# Shaping an antibody against a pyridoxamine 5'-phosphate oxidase family protein

The target is a pyridoxamine 5'-phosphate oxidase family protein from a Deltaproteobacteria bacterium: MPEWSADGMEILEQPECEGFLKRAGVGLLAMAGVAAPVVRPVNFAVHEDYILIRTGEGQILDAACAAEAASFVITDVDRFEHSGWSVVVVGTLMERSSLGDVEDVPLRPWSKADKHHFVGLSIQDISGRRLAAARMP

The starting antibody Fv, with heavy and light chains each numbered sequentially: VH: EVQLVESGPGLVQPSQSLSITCTVSGFSVEFLIIHWVRQSPGKGLEWLGVIDFDGDTAYNAAFISRLSITKDNSKSQVFFKMNSLQPNDTAVYYCDRELVLSPSEAYWGQGTLVTVSA VL: DVLMTQSPLSLPVSLGDQASISCRSSQTLLHSNGNNYLEWYLQKPGQSPKLLIYKASNRFYGVPDRFSGSGSGTDFTLKISRVEAEDLGVYYCFQDLQAPFTFGGGTKLEIK

Here is the predicted structure of the unmutated complex.
Amino acid sequence: MPEWSADGMEILEQPECEGFLKRAGVGLLAMAGVAAPVVRPVNFAVHEDYILIRTGEGQILDAACAAEAASFVITDVDRFEHSGWSVVVVGTLMERSSLGDVEDVPLRPWSKADKHHFVGLSIQDISGRRLAAARMP
Amino acid sequence: EVQLVESGPGLVQPSQSLSITCTVSGFSVEFLIIHWVRQSPGKGLEWLGVIDFDGDTAYNAAFISRLSITKDNSKSQVFFKMNSLQPNDTAVYYCDRELVLSPSEAYWGQGTLVTVSA
Amino acid sequence: DVLMTQSPLSLPVSLGDQASISCRSSQTLLHSNGNNYLEWYLQKPGQSPKLLIYKASNRFYGVPDRFSGSGSGTDFTLKISRVEAEDLGVYYCFQDLQAPFTFGGGTKLEIK
Repeated sequence: MPEWSADGMEILEQPECEGFLKRAGVGLLAMAGVAAPVVRPVNFAVHEDYILIRTGEGQILDAACAAEAASFVITDVDRFEHSGWSVVVVGTLMERSSLGDVEDVPLRPWSKADKHHFVGLSIQDISGRRLAAARMP
Repeated sequence: EVQLVESGPGLVQPSQSLSITCTVSGFSVEFLIIHWVRQSPGKGLEWLGVIDFDGDTAYNAAFISRLSITKDNSKSQVFFKMNSLQPNDTAVYYCDRELVLSPSEAYWGQGTLVTVSA
Repeated sequence: DVLMTQSPLSLPVSLGDQASISCRSSQTLLHSNGNNYLEWYLQKPGQSPKLLIYKASNRFYGVPDRFSGSGSGTDFTLKISRVEAEDLGVYYCFQDLQAPFTFGGGTKLEIK
């Protein structure tokens, strides 16, 4: 049975959120920054119980080595139908490059060049919302 | 609000290189995935390649030996270069965008006609 | 490479008719995530192609509900329930599951 937020959007059940997460391939990673949070688009896949990201040297890897908390968002919104959905994950970044099984995880086919590290975001909290299109006349 | 404008040379001599610039306004190209497509009378619509938000590329194998796609996030521009043009490369060349937040949406530029003289 | 085959190549209609266009792929377009990576475009004379349908069955912004997409795997159909003059042009299917991404050859919708 669907639940509704105070602003009238449908609250997604956890299995549906997980389904959207498994079907998506690109999302936004939000990390701590100096003046404000930093948001980066990333290619990803769900692997076991975490979000797997292939990355190079830089901010994402540094945050994972420091085990920093992060948020992750996927969405698909039709702004003219006023409909769509979003899923938010909160978790902890971790370096996963030493795990042999991560090399076989399918990421988007062109994202492999010059990225030799794997980072995981644990799925500690997952939530989602949907706004349905207006009823047809 | 987000616009893509292709800027290219119009006429190219055989064996020369083609350079086209796709200028994006209204949004940062850092958050976009840009595809290149051409349309010719003989071959219809052909996908040529893509550059993602990180600068990673993929190319149609038929073009990979002579095609290079790059970008400059600070200028909000994507650059298409194809070498060794021949008359059958005459086509309208398009850049088109895929949004990270709405990856199911695509938005094509108006295209630029490139003619390779016979 | 995934071959995309459209039929018919030309579809003459009278205004108000139902139209149906077929697209077949040489490999499945159904991803393990449950989506079919199949799009439909309309190109009107003198214009760039415009997206009509994405993920096989979802109408893009501003696309009238007389357009519907269906199918899964390798066989897909675009239907127009009542053809209007603004619907005339060339329809293309397109797969974006496996690079190189590929277009069908097109179907010209034209007046009898």

All structures and outcomes here are computed predictions, and none has been verified by measurement.

## Light CDR3 and heavy CDR2

Q: Light Pro100 makes no steady target contact. If light p.Pro100Ser were the only difference from the starting design, would binding remain the same?

A: No, it is predicted to increase, and this design becomes the reference, the best so far and the base for further mutations. Serine makes no steady contact either, but heavy Asp54 gains a salt bridge to target Arg40. Removing proline may let neighbouring loops settle differently.

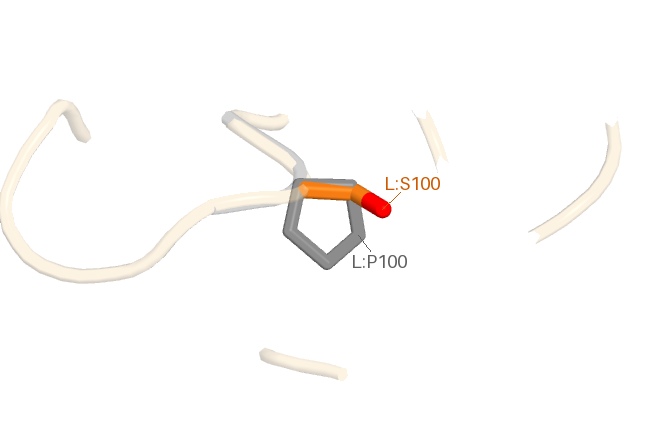
Light p.Pro100Ser, with the old side chain gray and the new one orange; target residues, blue in close-ups, are too distant to appear. In every panel, a dashed line is a polar contact in that particular model; the text counts only contacts that most of the models share.

Q: Heavy Asp52 hydrogen-bonds to target Trp110, heavy Phe53 covers target Val26, Pro41 and Val42, and light Lys55 bonds to target Arg23's backbone. Does heavy p.Asp52Met + heavy p.Phe53Val + light p.Lys55Gln hurt binding?

A: Yes, predicted binding suffers badly, and no reliable binding arrangement emerges. Valine probably covers too little of the nonpolar patch, while methionine cannot replace aspartate's hydrogen bond.

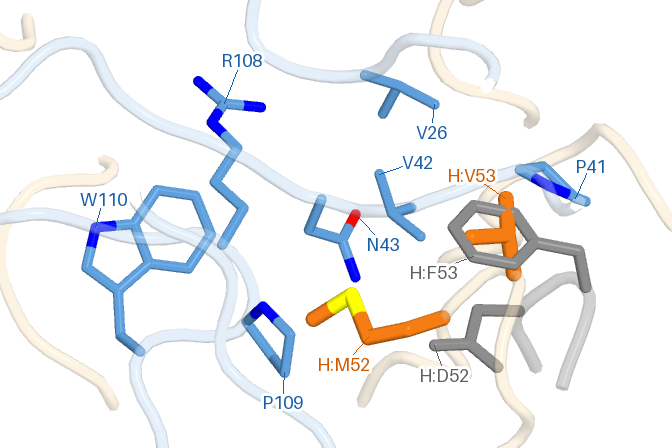
Heavy p.Asp52Met + heavy p.Phe53Val near target Val26, Pro41, Val42 and Trp110.

## The tip of heavy CDR3

Q: Heavy Asp56 pairs with target Lys115 near target Asp114, heavy Leu101 rests on target Thr75, and heavy Ser102 grazes target Thr75 through Val77. What does heavy p.Asp56Arg + heavy p.Leu101Ser + heavy p.Ser102Ile do to engagement?

A: Much weaker engagement is predicted, with the antibody's placement uncertain. Arginine may repel target Lys115, and both tip mutations could spoil a close fit.

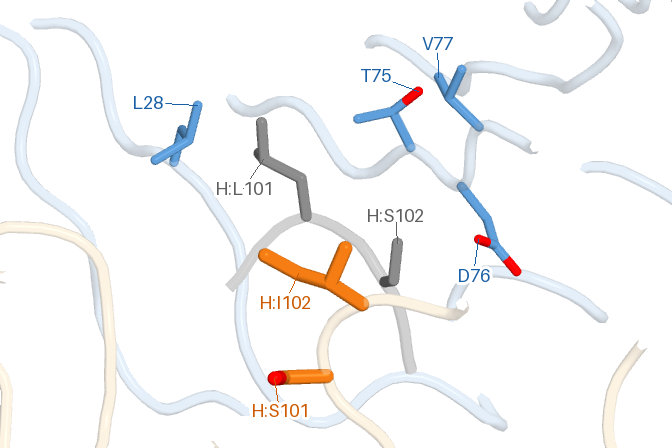
Heavy p.Leu101Ser + heavy p.Ser102Ile, overlaid on the reference pose beside target Leu28, Thr75, Asp76 and Val77.

Q: Heavy Phe27 has no regular partner, heavy Val100 nestles against target Val26, Leu28 and Pro41, and heavy Leu101 meets target Thr75. Does heavy p.Phe27His + heavy p.Val100Phe + heavy p.Leu101Asp damage binding?

A: It does; modelled binding suffers. There is no trustworthy complex to inspect, but phenylalanine may crowd the patch, and aspartate would bring negative charge near target Asp76.

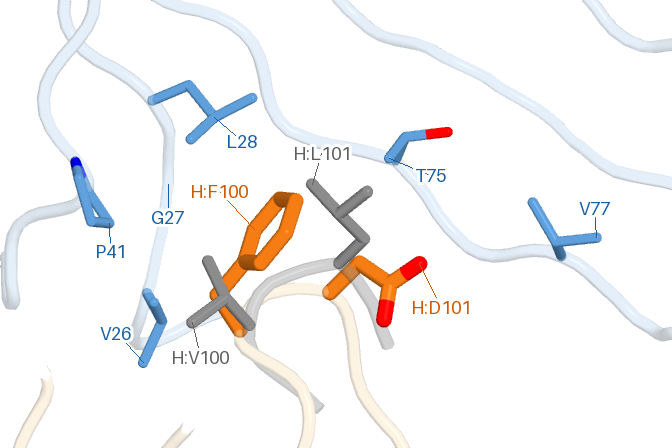
Heavy p.Val100Phe + heavy p.Leu101Asp near target Val26, Leu28, Pro41 and Thr75.

## The target loop from Val105 to Trp110

Q: Heavy Leu99 and light Ala99 lack steady contacts, while light Phe101 lies against target Pro109 and Trp110. How does heavy p.Leu99His + light p.Ala99Phe + light p.Phe101Val fare against the reference?

A: It fares better in the model and becomes the reference. Light Phe99, light Val101 and heavy Trp47 all meet target Trp110, and heavy His99 brushes target Val26. Heavy Asp52 leaves that tryptophan for target Pro109 and a salt bridge with target Lys115. Relocating the aromatic ring plausibly gives the tryptophan a better pocket.

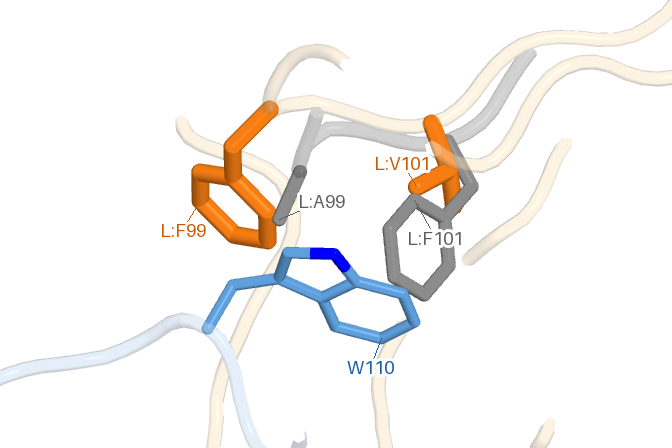
Light p.Ala99Phe + light p.Phe101Val around target Trp110, with the old binder overlaid on the new pose.

Q: Light His31 touches target Pro106, while heavy Val29 and light Phe60 have no lasting contacts. Good or bad for binding: heavy p.Val29Leu + light p.His31Phe + light p.Phe60Ala?

A: Very good, by prediction, and all three join the reference. Light Phe31 spans target Val105 and Pro106, while the other two remain out of contact. Heavy Ala58 also reaches target Pro109, although light Asp96 loses a salt bridge to target Arg108. A nonpolar ring probably suits valine and proline, but its contribution is not isolated.

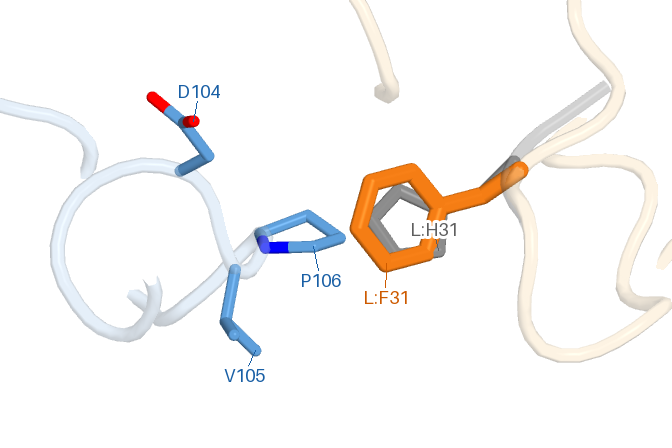
Light p.His31Phe beside target Asp104, Val105 and Pro106.

## Around target Arg23 and Asp78

Q: Heavy Val100 fits against target Val26, Gly27, Leu28 and Pro41, heavy Pro103 meets target Val26 and Asp76, and light Asn58 hydrogen-bonds to target Arg23. Would binding remain the same with heavy p.Val100Trp + heavy p.Pro103Asn + light p.Asn58Trp?

A: No, it is expected to fall sharply. The antibody shifts, heavy Trp100 keeps only target Val26, and light Trp58 touches target Arg23 without the hydrogen bond. Heavy Asn103 bonds to the backbone of target Val77 and Arg79, but heavy Leu101 loses its backbone bond to that valine. Tryptophan may be too bulky for heavy position 100.

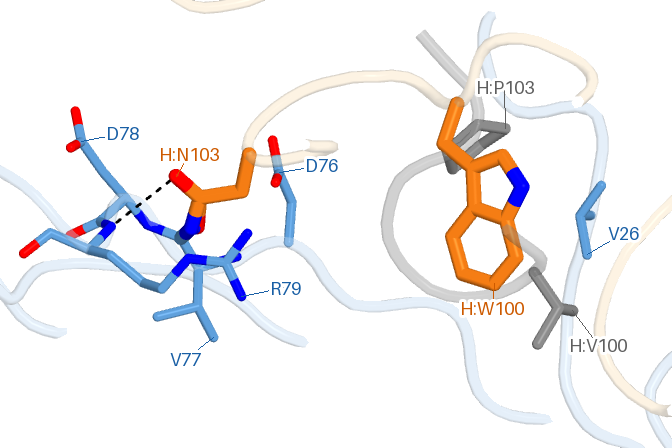
Heavy p.Val100Trp + heavy p.Pro103Asn near target Val26, Val77 and Arg79, with the old binder overlaid on the new pose.

Q: Light Asn35 bonds to target Lys22's backbone, light Tyr37 leans on target Pro106, and light Tyr61 covers target Asp78 and Ser83 through Trp85. Does light p.Asn35Arg + light p.Tyr37Val + light p.Tyr61His hurt binding?

A: Yes, severely, according to the model. Light His61 hydrogen-bonds to target Asp78, but light Arg35 loses the backbone bond and light Val37 falls out of contact. Light Phe31 also releases target Val105, suggesting a looser hold on that loop.

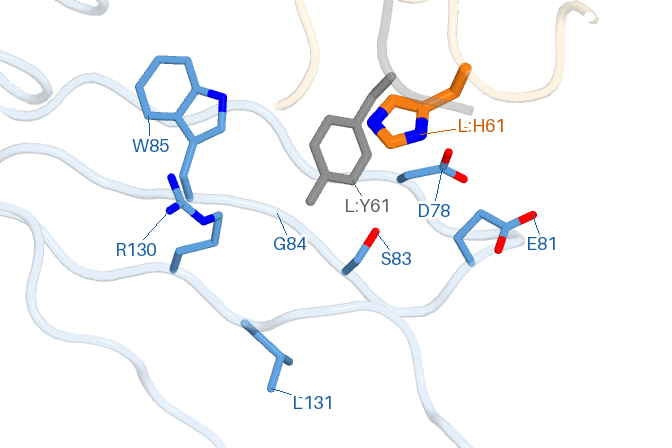
Light p.Tyr61His near target Asp78, Ser83, Gly84 and Trp85.

Q: Light Tyr61 covers that same patch around target Asp78, while heavy Ala106 and light Gln98 have no steady partners. What does heavy p.Ala106Asp + light p.Tyr61Asn + light p.Gln98His do to engagement?

A: Stronger engagement is predicted, making this the reference. Light Asn61 still touches target Asp78 and adds a hydrogen bond to target Asp76. A small hydrogen-bond donor may suit this acidic stretch, though the other two mutations, still without contacts, could act indirectly.

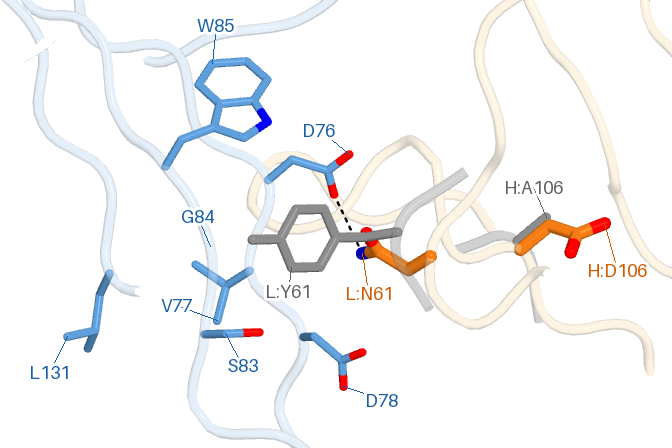
Heavy p.Ala106Asp + light p.Tyr61Asn, shown with target Asp76, Asp78 and Trp85.

Q: Light Asn33 only skims target Lys22 and Val46. Does light p.Asn33Gly damage binding?

A: It doesn't; predicted binding is about the same, and the reference stays. Glycine's backbone hydrogen-bonds to target Lys22, perhaps offsetting a side chain that contributes little.

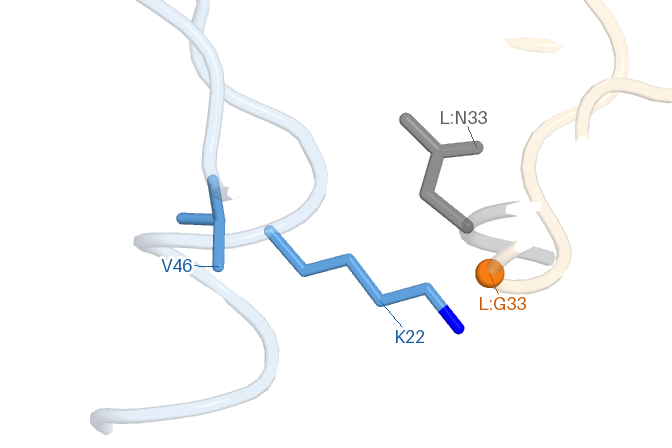
Light p.Asn33Gly beside target Lys22 and Val46.

## The heavy loops around target Val26 and Pro41

Q: Heavy Val100 contacts target Val26 through Leu28 and Pro41, light Ala60 has no partner, and light Asn61 bonds to target Asp76. How does heavy p.Val100Pro + light p.Ala60Phe + light p.Asn61Tyr fare?

A: It fares far worse in the prediction. Heavy Pro100 retains only target Val26, light Tyr61 bonds to target Ser83 instead of Asp76, and light Phe60 makes no steady contact. Poorer coverage of the nonpolar patch is a likely contributor.

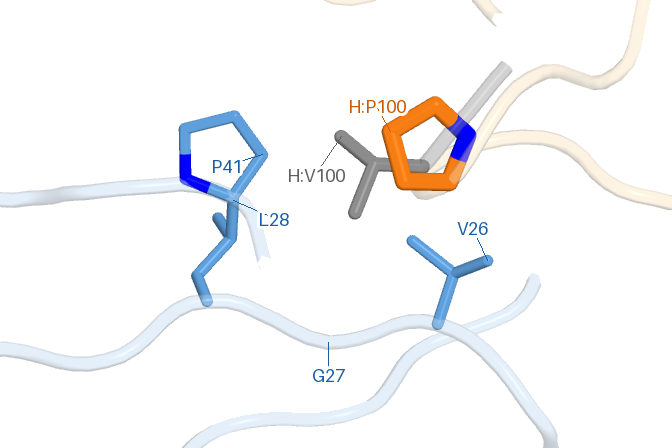
Heavy p.Val100Pro beside target Val26, Gly27, Leu28 and Pro41.

Q: Heavy Phe27 grazes target Arg79, heavy Phe53 covers target Val26, Pro41 and Val42, and heavy Ser104 hydrogen-bonds to target Asp76. Good or bad: heavy p.Phe27Lys + heavy p.Phe53Met + heavy p.Ser104Tyr?

A: Very bad for predicted binding. Heavy Lys27 loses touch, heavy Met53 keeps the ring's partners, and heavy Tyr104 bonds to target Arg23's backbone instead. Losing serine's bond may matter, as may replacing a rigid ring with flexible methionine.

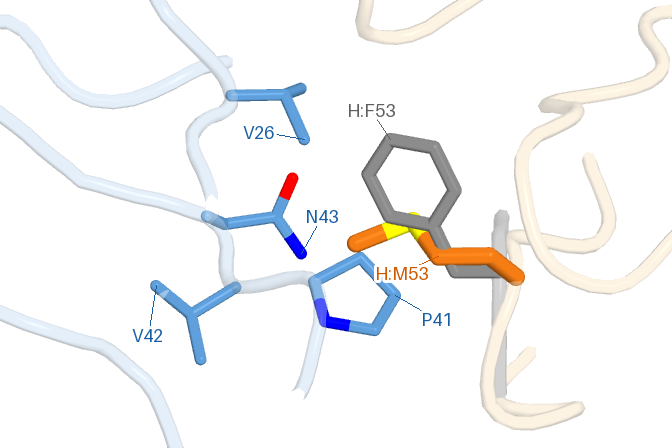
Heavy p.Phe53Met near target Val26, Pro41, Val42 and Asn43.

Q: Heavy Ser102 lightly brushes target Thr75, Asp76 and Val77. If heavy p.Ser102Gly were the only difference from the reference, would binding remain the same?

A: No, a large decrease is predicted. Glycine still brushes target Thr75 and Asp76, and heavy Pro103 loses target Val26, but other contacts appear. The contacts do not explain so large a drop; glycine may make the loop too flexible.

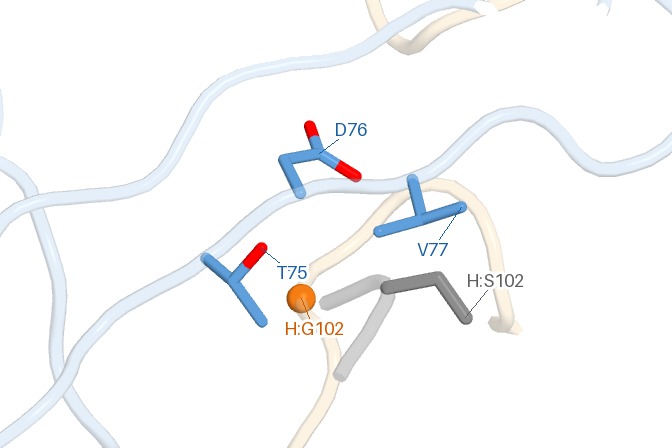
Heavy p.Ser102Gly beside target Thr75, Asp76 and Val77.

Q: Heavy Ile33 makes glancing contact with target Val26, Asn43 and Arg108. Does heavy p.Ile33Pro hurt binding?

A: Yes, computed binding suffers greatly, and the model cannot place the antibody reliably. Proline restricts the backbone and removes its hydrogen-bond donor, so it may distort heavy CDR1.

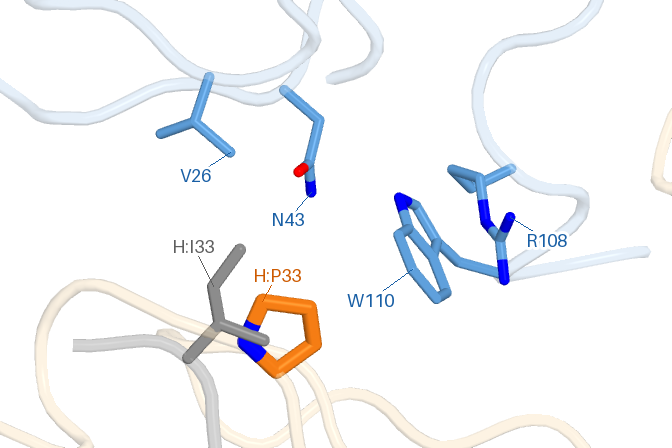
Heavy p.Ile33Pro near target Val26, Asn43, Arg108 and Trp110.

## The salt bridges and neighbouring patches

Q: Heavy His35 touches target Trp110, heavy Asp54 forms salt bridges with target Arg40 and Lys115, and heavy Glu105 sits near the like-charged target Asp78. Does heavy p.His35Trp + heavy p.Asp54Trp + heavy p.Glu105Tyr damage binding?

A: It doesn't; modelled binding is roughly level, and the reference stays. Heavy Trp35 meets target Arg108 and Trp110, while heavy Trp54 rests on target Arg40 and Ile60 and bonds to target Pro41's backbone. Heavy Tyr105 makes only faint contacts. Added packing and relieved repulsion may balance the lost salt bridges.

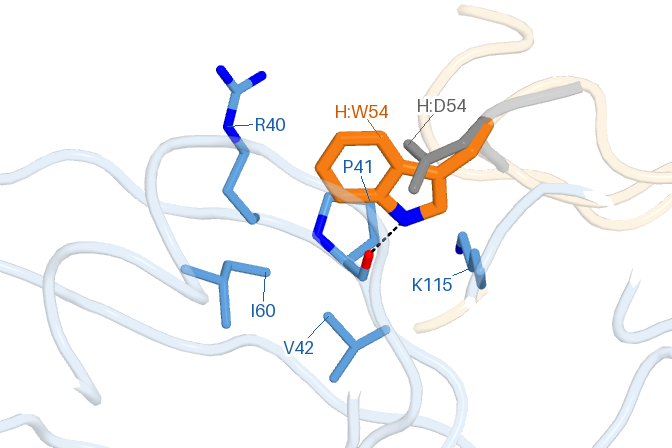
Heavy p.Asp54Trp near target Arg40, Pro41, Ile60 and Lys115.

Q: Heavy Glu98 pairs with target Arg108, heavy Leu101 meets target Thr75 and bonds backbone to backbone with target Val77, and light Asn33 skims target Lys22. What does heavy p.Glu98Arg + heavy p.Leu101Ile + light p.Asn33Leu do to engagement?

A: Far weaker engagement is expected, and no dependable complex emerges. Setting arginine against arginine is the likeliest problem, though isoleucine's branching could also disturb the backbone bond.

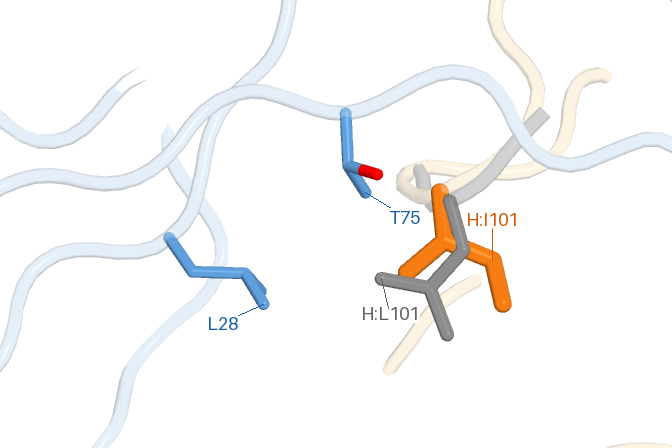
Heavy p.Leu101Ile beside target Leu28 and Thr75.

Q: Heavy Val100 covers target Val26 through Leu28 and Pro41, light Phe31 spans target Asp104 through Pro106, and light Phe99 presses on target Trp110. Does heavy p.Val100Pro + light p.Phe31His + light p.Phe99Ala damage binding?

A: It does; predicted binding suffers. Heavy Pro100 keeps only target Leu28, and light Ala99 hardly reaches target Trp110. Light His31 retains target Pro106 and bonds to target Asp104's backbone but loses target Val105. Thinner nonpolar packing probably explains the decline.

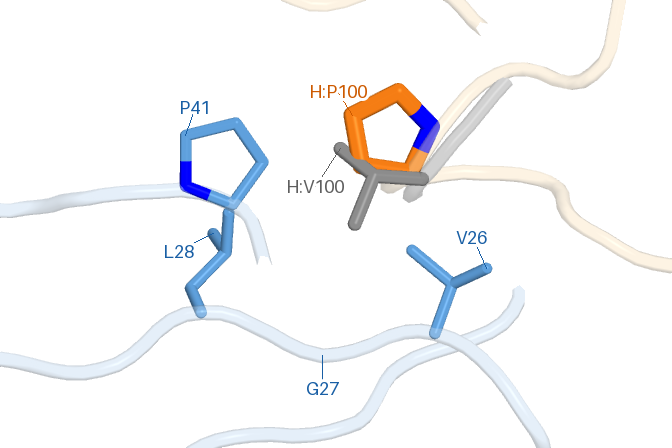
Heavy p.Val100Pro with target Val26, Gly27, Leu28 and Pro41.

## The whole interface

The best design is the reference established by heavy p.Ala106Asp + light p.Tyr61Asn + light p.Gln98His. It also carries heavy Leu29 and His99, and light Phe31, Ala60, Phe99, Ser100 and Val101. It is predicted to bind far better than the start, with a confidently modelled interface.

Its sequence: VH: EVQLVESGPGLVQPSQSLSITCTVSGFSLEFLIIHWVRQSPGKGLEWLGVIDFDGDTAYNAAFISRLSITKDNSKSQVFFKMNSLQPNDTAVYYCDREHVLSPSEDYWGQGTLVTVSA VL: DVLMTQSPLSLPVSLGDQASISCRSSQTLLFSNGNNYLEWYLQKPGQSPKLLIYKASNRANGVPDRFSGSGSGTDFTLKISRVEAEDLGVYYCFQDLHFSVTFGGGTKLEIK

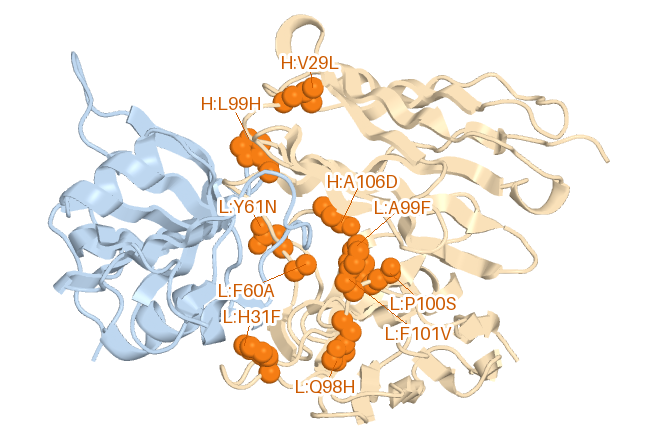
The final complex, with the target pale blue, the binder pale orange and side chains that differ from the start as orange spheres.

The predictions favor nonpolar side chains sized to each patch: heavy Val100 and Phe53 over target Val26 and Pro41, light Phe99 and Val101 around target Trp110, and light Phe31 and Tyr37 at target Pro106. They also favor acidic heavy Glu98 facing target Arg108, heavy Asp52 and Asp56 facing target Lys115, and the small donors heavy Ser104 and light Asn61 at target Asp76. Heavy Leu101 supplies packing and a backbone bond, while heavy Asp54 appears replaceable. Most of these preferences are inferred from grouped mutations.

The model disfavors charge reversals at the salt bridges, and large rings or proline at heavy position 100. Its clearest warnings are against glycine at heavy 102 and proline at heavy 33, where residues with little direct contact probably hold the loops in shape.